Interviewer: How does a binder cover a surface where aromatic and aliphatic side chains lie among many acidic ones, without burying charges unpaired? That is the problem at this mostly helical site on a TetR/AcrR family transcriptional regulator from Clostridiaceae.

The target sequence is: MPPAAKINRDMVVHAGFELIREQGIDCVSARSLADKLNCSVKPLFRLYENMDACKADIMTEVYNFYNNFMEKRIKLDDQLLTISLAYTELAQTEHNLFQAMFVSNLNTSWSVADVLEAEWNQGVIEQTMIRYNISRTCAKKLFRDTWLYTHGVATQIYGNAIVLSSEEITDLITHAIKCFMKGE

The starting minibinder, 92 residues long, is: MSEELIEAARELQRLLRRMAERSPPGQREQLRRLESMAREIEELVRRGASREELFRAYDRLNKAVNRFSFMMSLDDAIKVFQQLKKIRDEIQ

The predicted pose of the binder on its target:
């Protein structure tokens, strides 16, 4: 057994991230992490008081991946559409990470109103006003309806209930946005 | 360790304070609480707190930030998590 390397928190977090990505968040345990790291469970509990603390650190890495994934795909001149497309692409290509973030949600108390008031949404809402030449009230409704529709599409994709091409997804979301605008 | 940890905690405080100034009242209150938690880490470092005590404070802050992350812009979230990672790494 090599005595040189000590297991640290960064190694545990990276192993946990890869485990979620490969097998899903429900597979994360002290045993599965120890197996992935080729160590006993003892180093894990030396670093983390409990698995709840460990999983919180792992989820931070998942959010970091998500933020970078989205940043690379969002286009400033069409944020509503490109955010929606990136979201469904995540479900398609990273279904286990999508599940961990958006399906296996650990209860939030955020209402629809809270989400619409979030700082990151204000930029998207303002750009939507400009792109479609509509009021803020209309842009908020368009954002809300598109977000809920897109999430519905993404959950069908991540669960393998429906297989859709990138072109079909683009057509579905583009059509939905057009329909939602006419309803206002 | 102490210098880098203090600097990361202070930068996180500045980020959260600026976010609070831009945010609606409900979110502002939560962001000021997060800022206070980051300040606690700086204070613990200055008092020579144990690595265990520092990590517990980090864990509380990290969990609170994770719950609030849905409300952050991508740009702010990246910067905030960057400082959290620095804090965690410096405690190790």
């Amino acid at each position: 057994m090599p005595p040189a390397a000590k297991i640290n928190r960064d190694m545990v977090v990276h192993a946990g991230f890869e485990l979620i990505r490969e097998q899903g968040i429900d597979c994360v345990s002290a045993r599965s992490l120890a197996d992935k790291l080729n160590c006993s469970v003892k180093p894990l509990f030396r670093l983390y008081e409990n698995m709840d603390a460990c999983k919180a650190d792992i989820m931070t890495e998942v959010y970091n991946f998500y933020n970078n994934f989205m940043e690379k795909r969002i286009k400033l001149d069409d944020q509503l559409l490109t955010i929606s497309l990136a979201y469904t692409e995540l479900a398609q290509t990273e279904h286990n990470l999508f599940q961990a973030m958006f399906v296996s949600n650990l209860n939030t108390s955020w209402s629809v109103a809270d989400v619409l008031e979030a700082e990151w949404n204000q930029g998207v809402i303002e750009q939507t006003m400009i792109r479609y030449n509509i009021s803020r009230t209309c842009a908020k409704k368009l954002f809300r309806d598109t977000w809920l529709y897109t999430h519905g599409v993404a959950t069908q994709i991540y669960g393998n209930a429906i297989v859709l091409s990138s072109e079909e997804i683009t057509d579905l979301i583009t059509h939905a946005i057009k329909c939602f605008m006419k309803g206002e | 360790m102490s210098e880098e940890l203090i600097e990361a905690a202070r930068e996180l405080q500045r980020l959260l304070r600026r976010m609070a100034e831009r945010s609606p009242p409900g979110q502002r209150e939560q962001l000021r609480r997060l800022e206070s938690m980051a300040r606690e880490i700086e204070e613990l470092v200055r008092r020579g707190a144990s690595r265990e005590e520092l990590f517990r404070a980090y864990d509380r802050l990290n969990k609170a930030v994770n719950r609030f992350s849905f409300m952050m812009s991508l740009d702010d979230a990246i910067k905030v998590f960057q400082q959290l990672k620095k804090i965690r790494d410096e405690i190790q």

Designer: The structures and binding effects here are all computed rather than measured, so they may be mistaken. Each candidate is made from, and compared with, the best design so far, the incumbent.

Interviewer: Does S to A at position 69 strengthen or weaken the complex?

Designer: It strengthens it greatly in the prediction, and becomes the incumbent. In binder helix 3, serine only grazes target Y63, whereas alanine packs against it. A methyl probably suits that ring better than a hydroxyl does. Elsewhere, binder D59 gains a salt bridge to target R9, while binder K63 loses one to target D52.

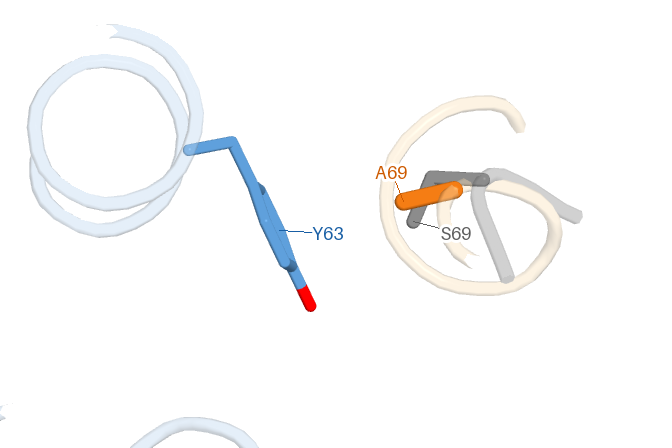
S to A at position 69 beside target Y63, with the old side chain gray, the new one orange and target residues blue. Throughout, dashed lines are the polar contacts of just the one model drawn; a bond that most other predictions lack is treated as absent in the text.

Interviewer: Is binding impaired by Q to R at position 82?

Designer: No, predicted binding is preserved, and the incumbent stays. This helix 4 glutamine has no steady partner on the target, and arginine only brushes target N64.

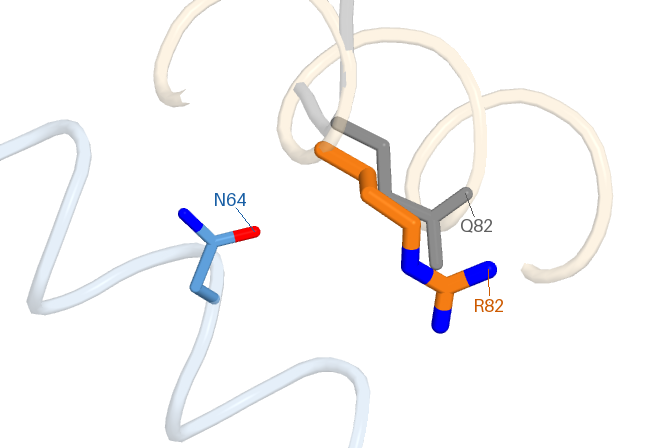
Q to R at position 82, with target N64.

Interviewer: Any binding benefit from S to F at position 73 with R to K at position 88?

Designer: None. The pair is a large predicted liability. Loop residue S73 packs against target W120 and hydrogen-bonds through its backbone to target E119, while phenylalanine makes only glancing contacts. In helix 4, R88 bridges target D10 and D57, but lysine keeps only D10. The pose shifts, and binder F70 loses hydrophobic contacts. Either mutation could be responsible.

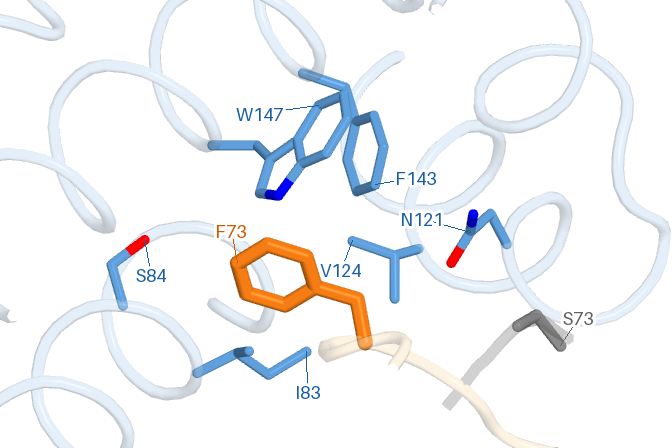
S to F at position 73, the old binder laid onto the new pose, with target residues including I83, N121 and W147.

Interviewer: Would S to N at position 73 with L to R at position 74 be a step backward?

Designer: Yes, modelled binding worsens. Asparagine still rests against target W120, but the backbone bond to target E119 goes. In helix 4, leucine touches target N67, M70 and E71, whereas arginine packs only against target I74. Lost hydrophobic packing is a plausible cause, though the two mutations aren't separated.

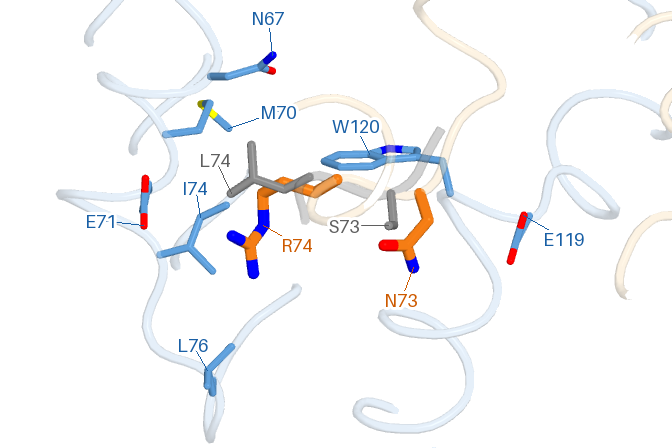
S to N at position 73 and L to R at position 74, with target residues including M70, I74, E119 and W120.

Interviewer: Is I to R at position 78 likely to hurt the interaction?

Designer: No, it's predicted to help, and it is carried forward. The local contacts don't explain why: this helix 4 isoleucine packs against target N67 and E71, while arginine hardly reaches N67. The gain may lie elsewhere, as binder R22, P24 and Q27 add contacts with target E119, E117 and D114, respectively.

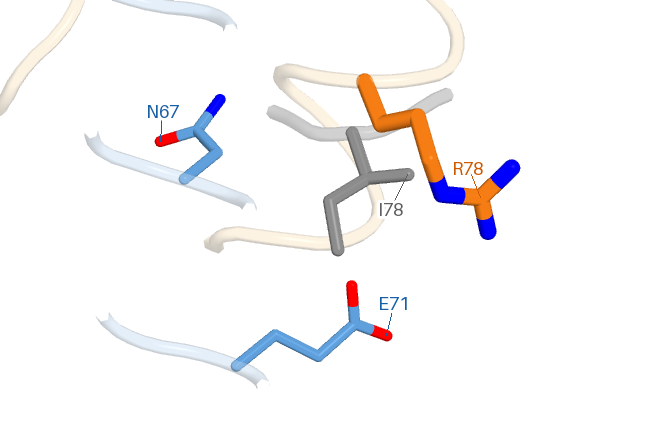
I to R at position 78, with target N67 and E71.

Interviewer: If D to E at position 59 were made, would binding suffer?

Designer: Yes, predicted binding would suffer badly. Both side chains touch target A53 from helix 3, but the longer glutamate brings its charge close to target E49, suggesting repulsion. Binder F70 also loses its packing against target Y63, Y66 and M101.

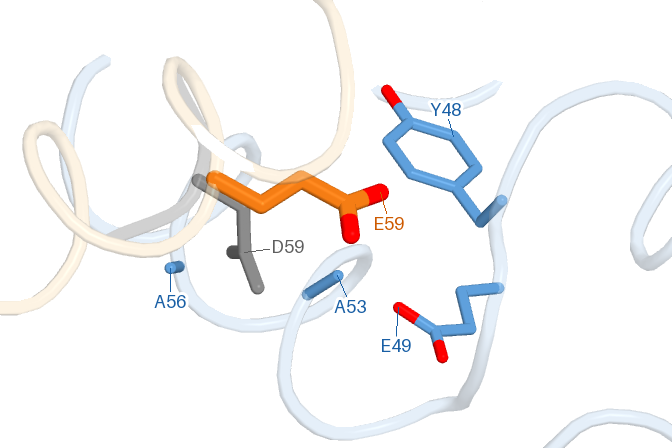
D to E at position 59, with target Y48, E49, A53 and A56.

Interviewer: Does N to V at position 66 strengthen or weaken the complex?

Designer: It does neither in the model, so N66 stays. From helix 3, asparagine hydrogen-bonds to target T60 and the backbone of target A56, and lies against target Y63. Valine keeps only the packing, so those bonds appear replaceable.

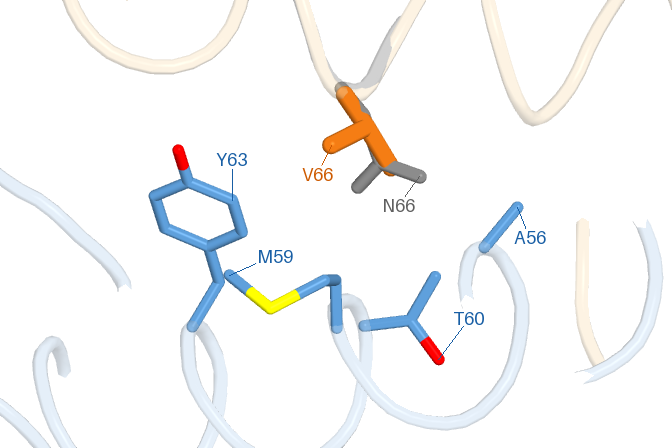
N to V at position 66, with target A56, M59, T60 and Y63.

Interviewer: Is binding impaired by N to D at position 66?

Designer: Yes, it's predicted to be severely impaired. No reliable pose emerges, so there are no new contacts to read. Since valine is tolerated, losing asparagine's hydrogen bonds is an unlikely explanation. The cost more probably comes from burying a negative charge against an acidic target.

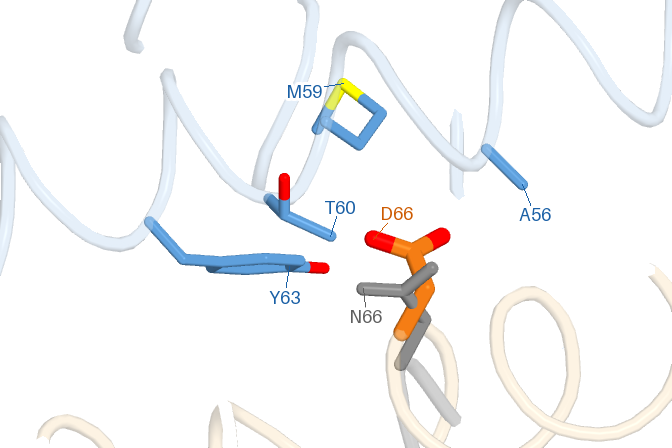
N to D at position 66, with target A56, M59, T60 and Y63.

Interviewer: Any binding benefit from K to V at position 63 with A to K at position 77?

Designer: Yes, a predicted benefit, and both join the incumbent. In helix 3, valine keeps lysine's contact with target A56 and drops the one with target D52. In helix 4, alanine scarcely meets target N67, whereas K77 hydrogen-bonds to it through its backbone and packs against target Y63, plausibly using its long hydrocarbon stem. The pose shifts, and binder D59 regains a salt bridge to target R9 that is missing from the previous incumbent. Neither mutation can take sole credit.

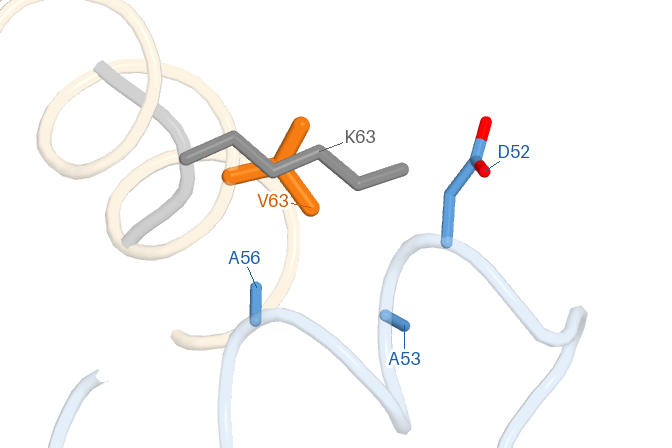
K to V at position 63, with target D52, A53 and A56.

Interviewer: Would P to G at position 24 with F to M at position 70 be a step backward?

Designer: No, the prediction is more like standing still, and neither is kept. Loop position 24 skims target E117 either way. In helix 3, phenylalanine contacts target F102 and L106, while methionine contacts target F102 and W110, apparently an even hydrophobic trade.

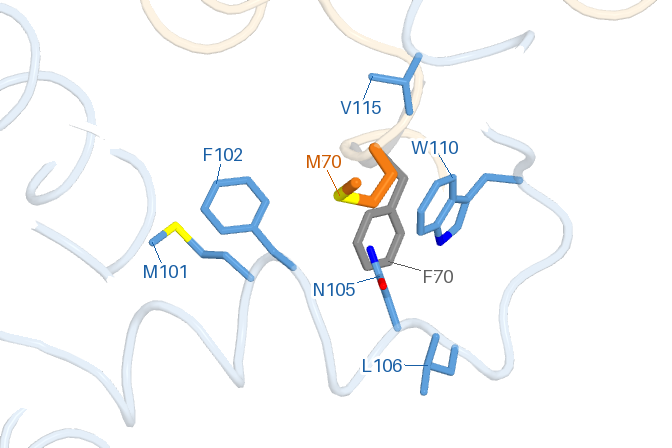
F to M at position 70, with target residues including F102, L106 and W110.

Interviewer: Is L to I at position 74 likely to hurt the interaction?

Designer: No, it's expected to stay about the same, so leucine remains. Isoleucine gives up target Y66 and M70 but retains the packing with target I83 and the backbone bond to target E119, which may be enough.

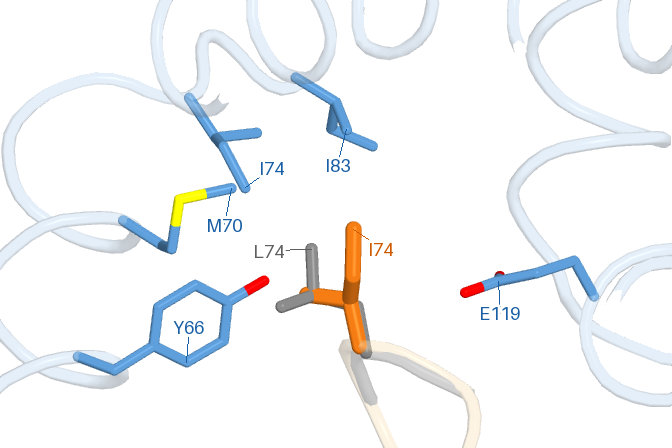
L to I at position 74, with target Y66, M70, I74, I83 and E119.

Interviewer: With D to N at position 59 and R to Q at position 88, would binding suffer?

Designer: Yes, computed binding would suffer greatly, and no trustworthy pose is found. In the incumbent, binder D59 pairs with target R9, and binder R88 with target D57. Neutral amides cannot form those salt bridges, which probably explains the loss, though each one's share is unknown.

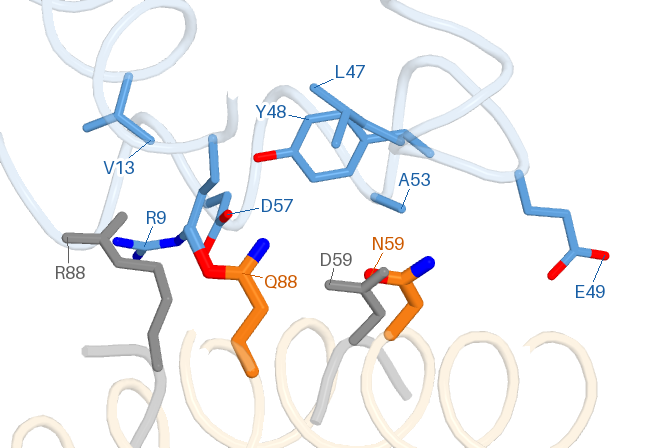
D to N at position 59 and R to Q at position 88, with target residues including R9, A53 and D57.

Interviewer: Does F to Y at position 55 with R to I at position 67 strengthen or weaken the complex?

Designer: It weakens it sharply in the prediction. In helix 3, F55 lies against target R9 and R67 forms a salt bridge with target D52. The candidate docks differently, with tyrosine on target I130 and isoleucine among target Y66, N67, M70 and I74. Either mutation might unsettle the earlier arrangement.

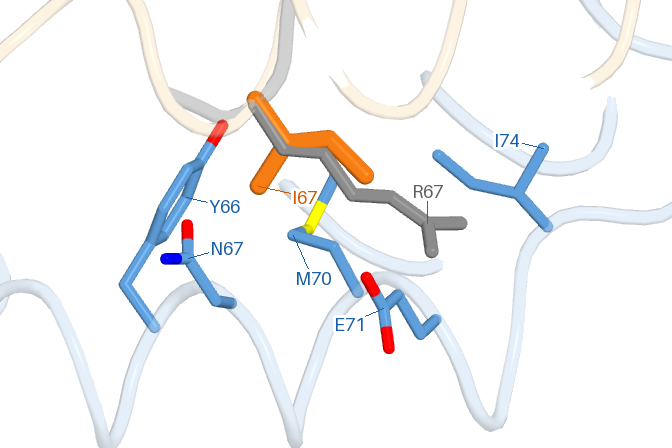
R to I at position 67, the old binder laid onto the new pose, with target Y66, N67, M70, E71 and I74.

Interviewer: On the present incumbent, is binding impaired by Q to R at position 82?

Designer: No, modelled binding is again preserved, and glutamine stays. Where glutamine just grazes target N64, R82 makes a backbone hydrogen bond to it and a salt bridge to target E71. The cost of taking those charges out of water may offset the added contacts.

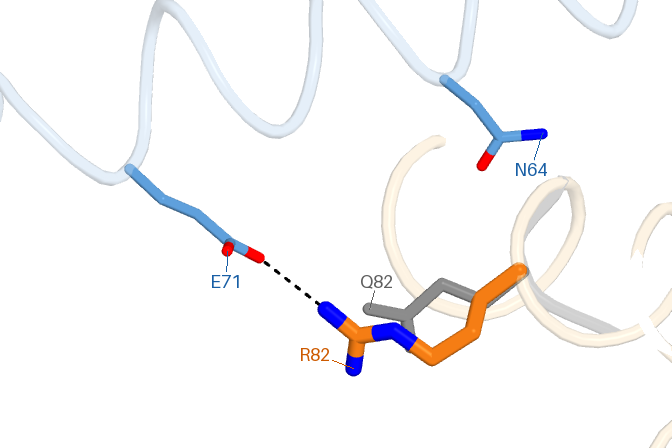
Q to R at position 82, with target N64 and E71.

Interviewer: Any binding benefit from F to Y at position 70 with K to L at position 85?

Designer: No predicted benefit or harm, so the incumbent stands. Tyrosine keeps target L106 and exchanges target F102 for V115. In helix 4, leucine replaces lysine's salt bridge to target E61 with packing against target T60 and N64. The gains and losses may cancel.

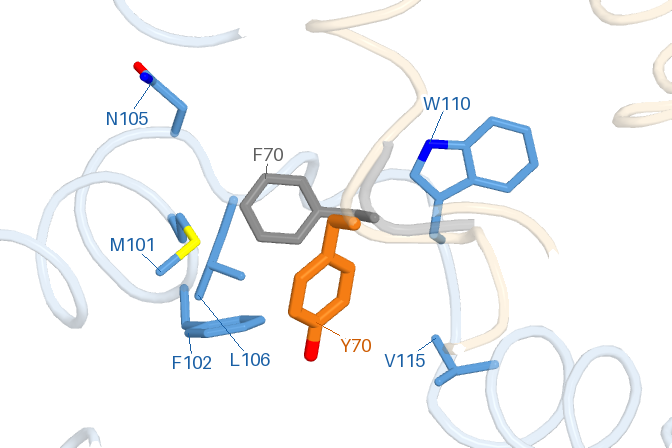
F to Y at position 70, with target residues including F102, L106 and V115.

Interviewer: Which design comes out best overall?

Designer: The one carrying S to A at position 69, I to R at position 78, K to V at position 63 and A to K at position 77. It is predicted to bind far better than the start, with a confidently modelled interface.

Its sequence is: MSEELIEAARELQRLLRRMAERSPPGQREQLRRLESMAREIEELVRRGASREELFRAYDRLNVAVNRFAFMMSLDDKRKVFQQLKKIRDEIQ

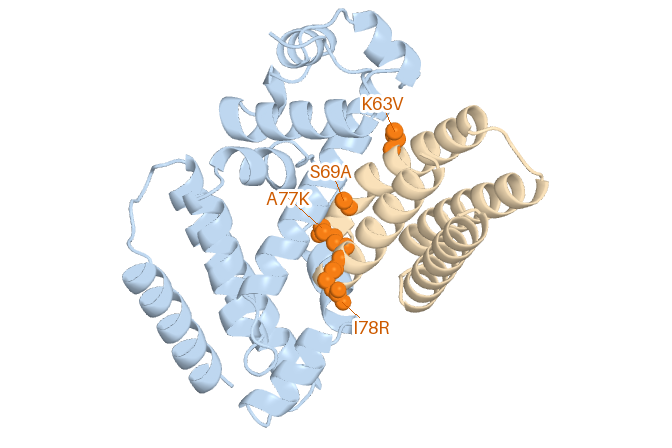
The whole final complex, with the target pale blue, the binder pale orange and side chains that differ from the start as orange spheres.

Interviewer: What does this target want from a binder?

Designer: The predictions favor nonpolar packing from binder helices 3 and 4, supported by matched charges. Target Y63 takes a small alanine at binder position 69, alongside binder K77 and F81. Binder position 70 suits a large, mostly hydrophobic side chain, and position 74 leucine or isoleucine. Binder V63 is favored together with K77, and R78 is favored for less clear reasons.

Among the charges, the predictions favor keeping binder D59 opposite target R9, binder R88 opposite target D57 and binder R67 opposite target D52, although the evidence for those arginines comes from paired mutations. Binder position 66 accepts neutral asparagine or valine. Avoid aspartate there and glutamate at 59, and be wary of a bulky ring at 73 or a charge at 74, each seen only alongside another mutation.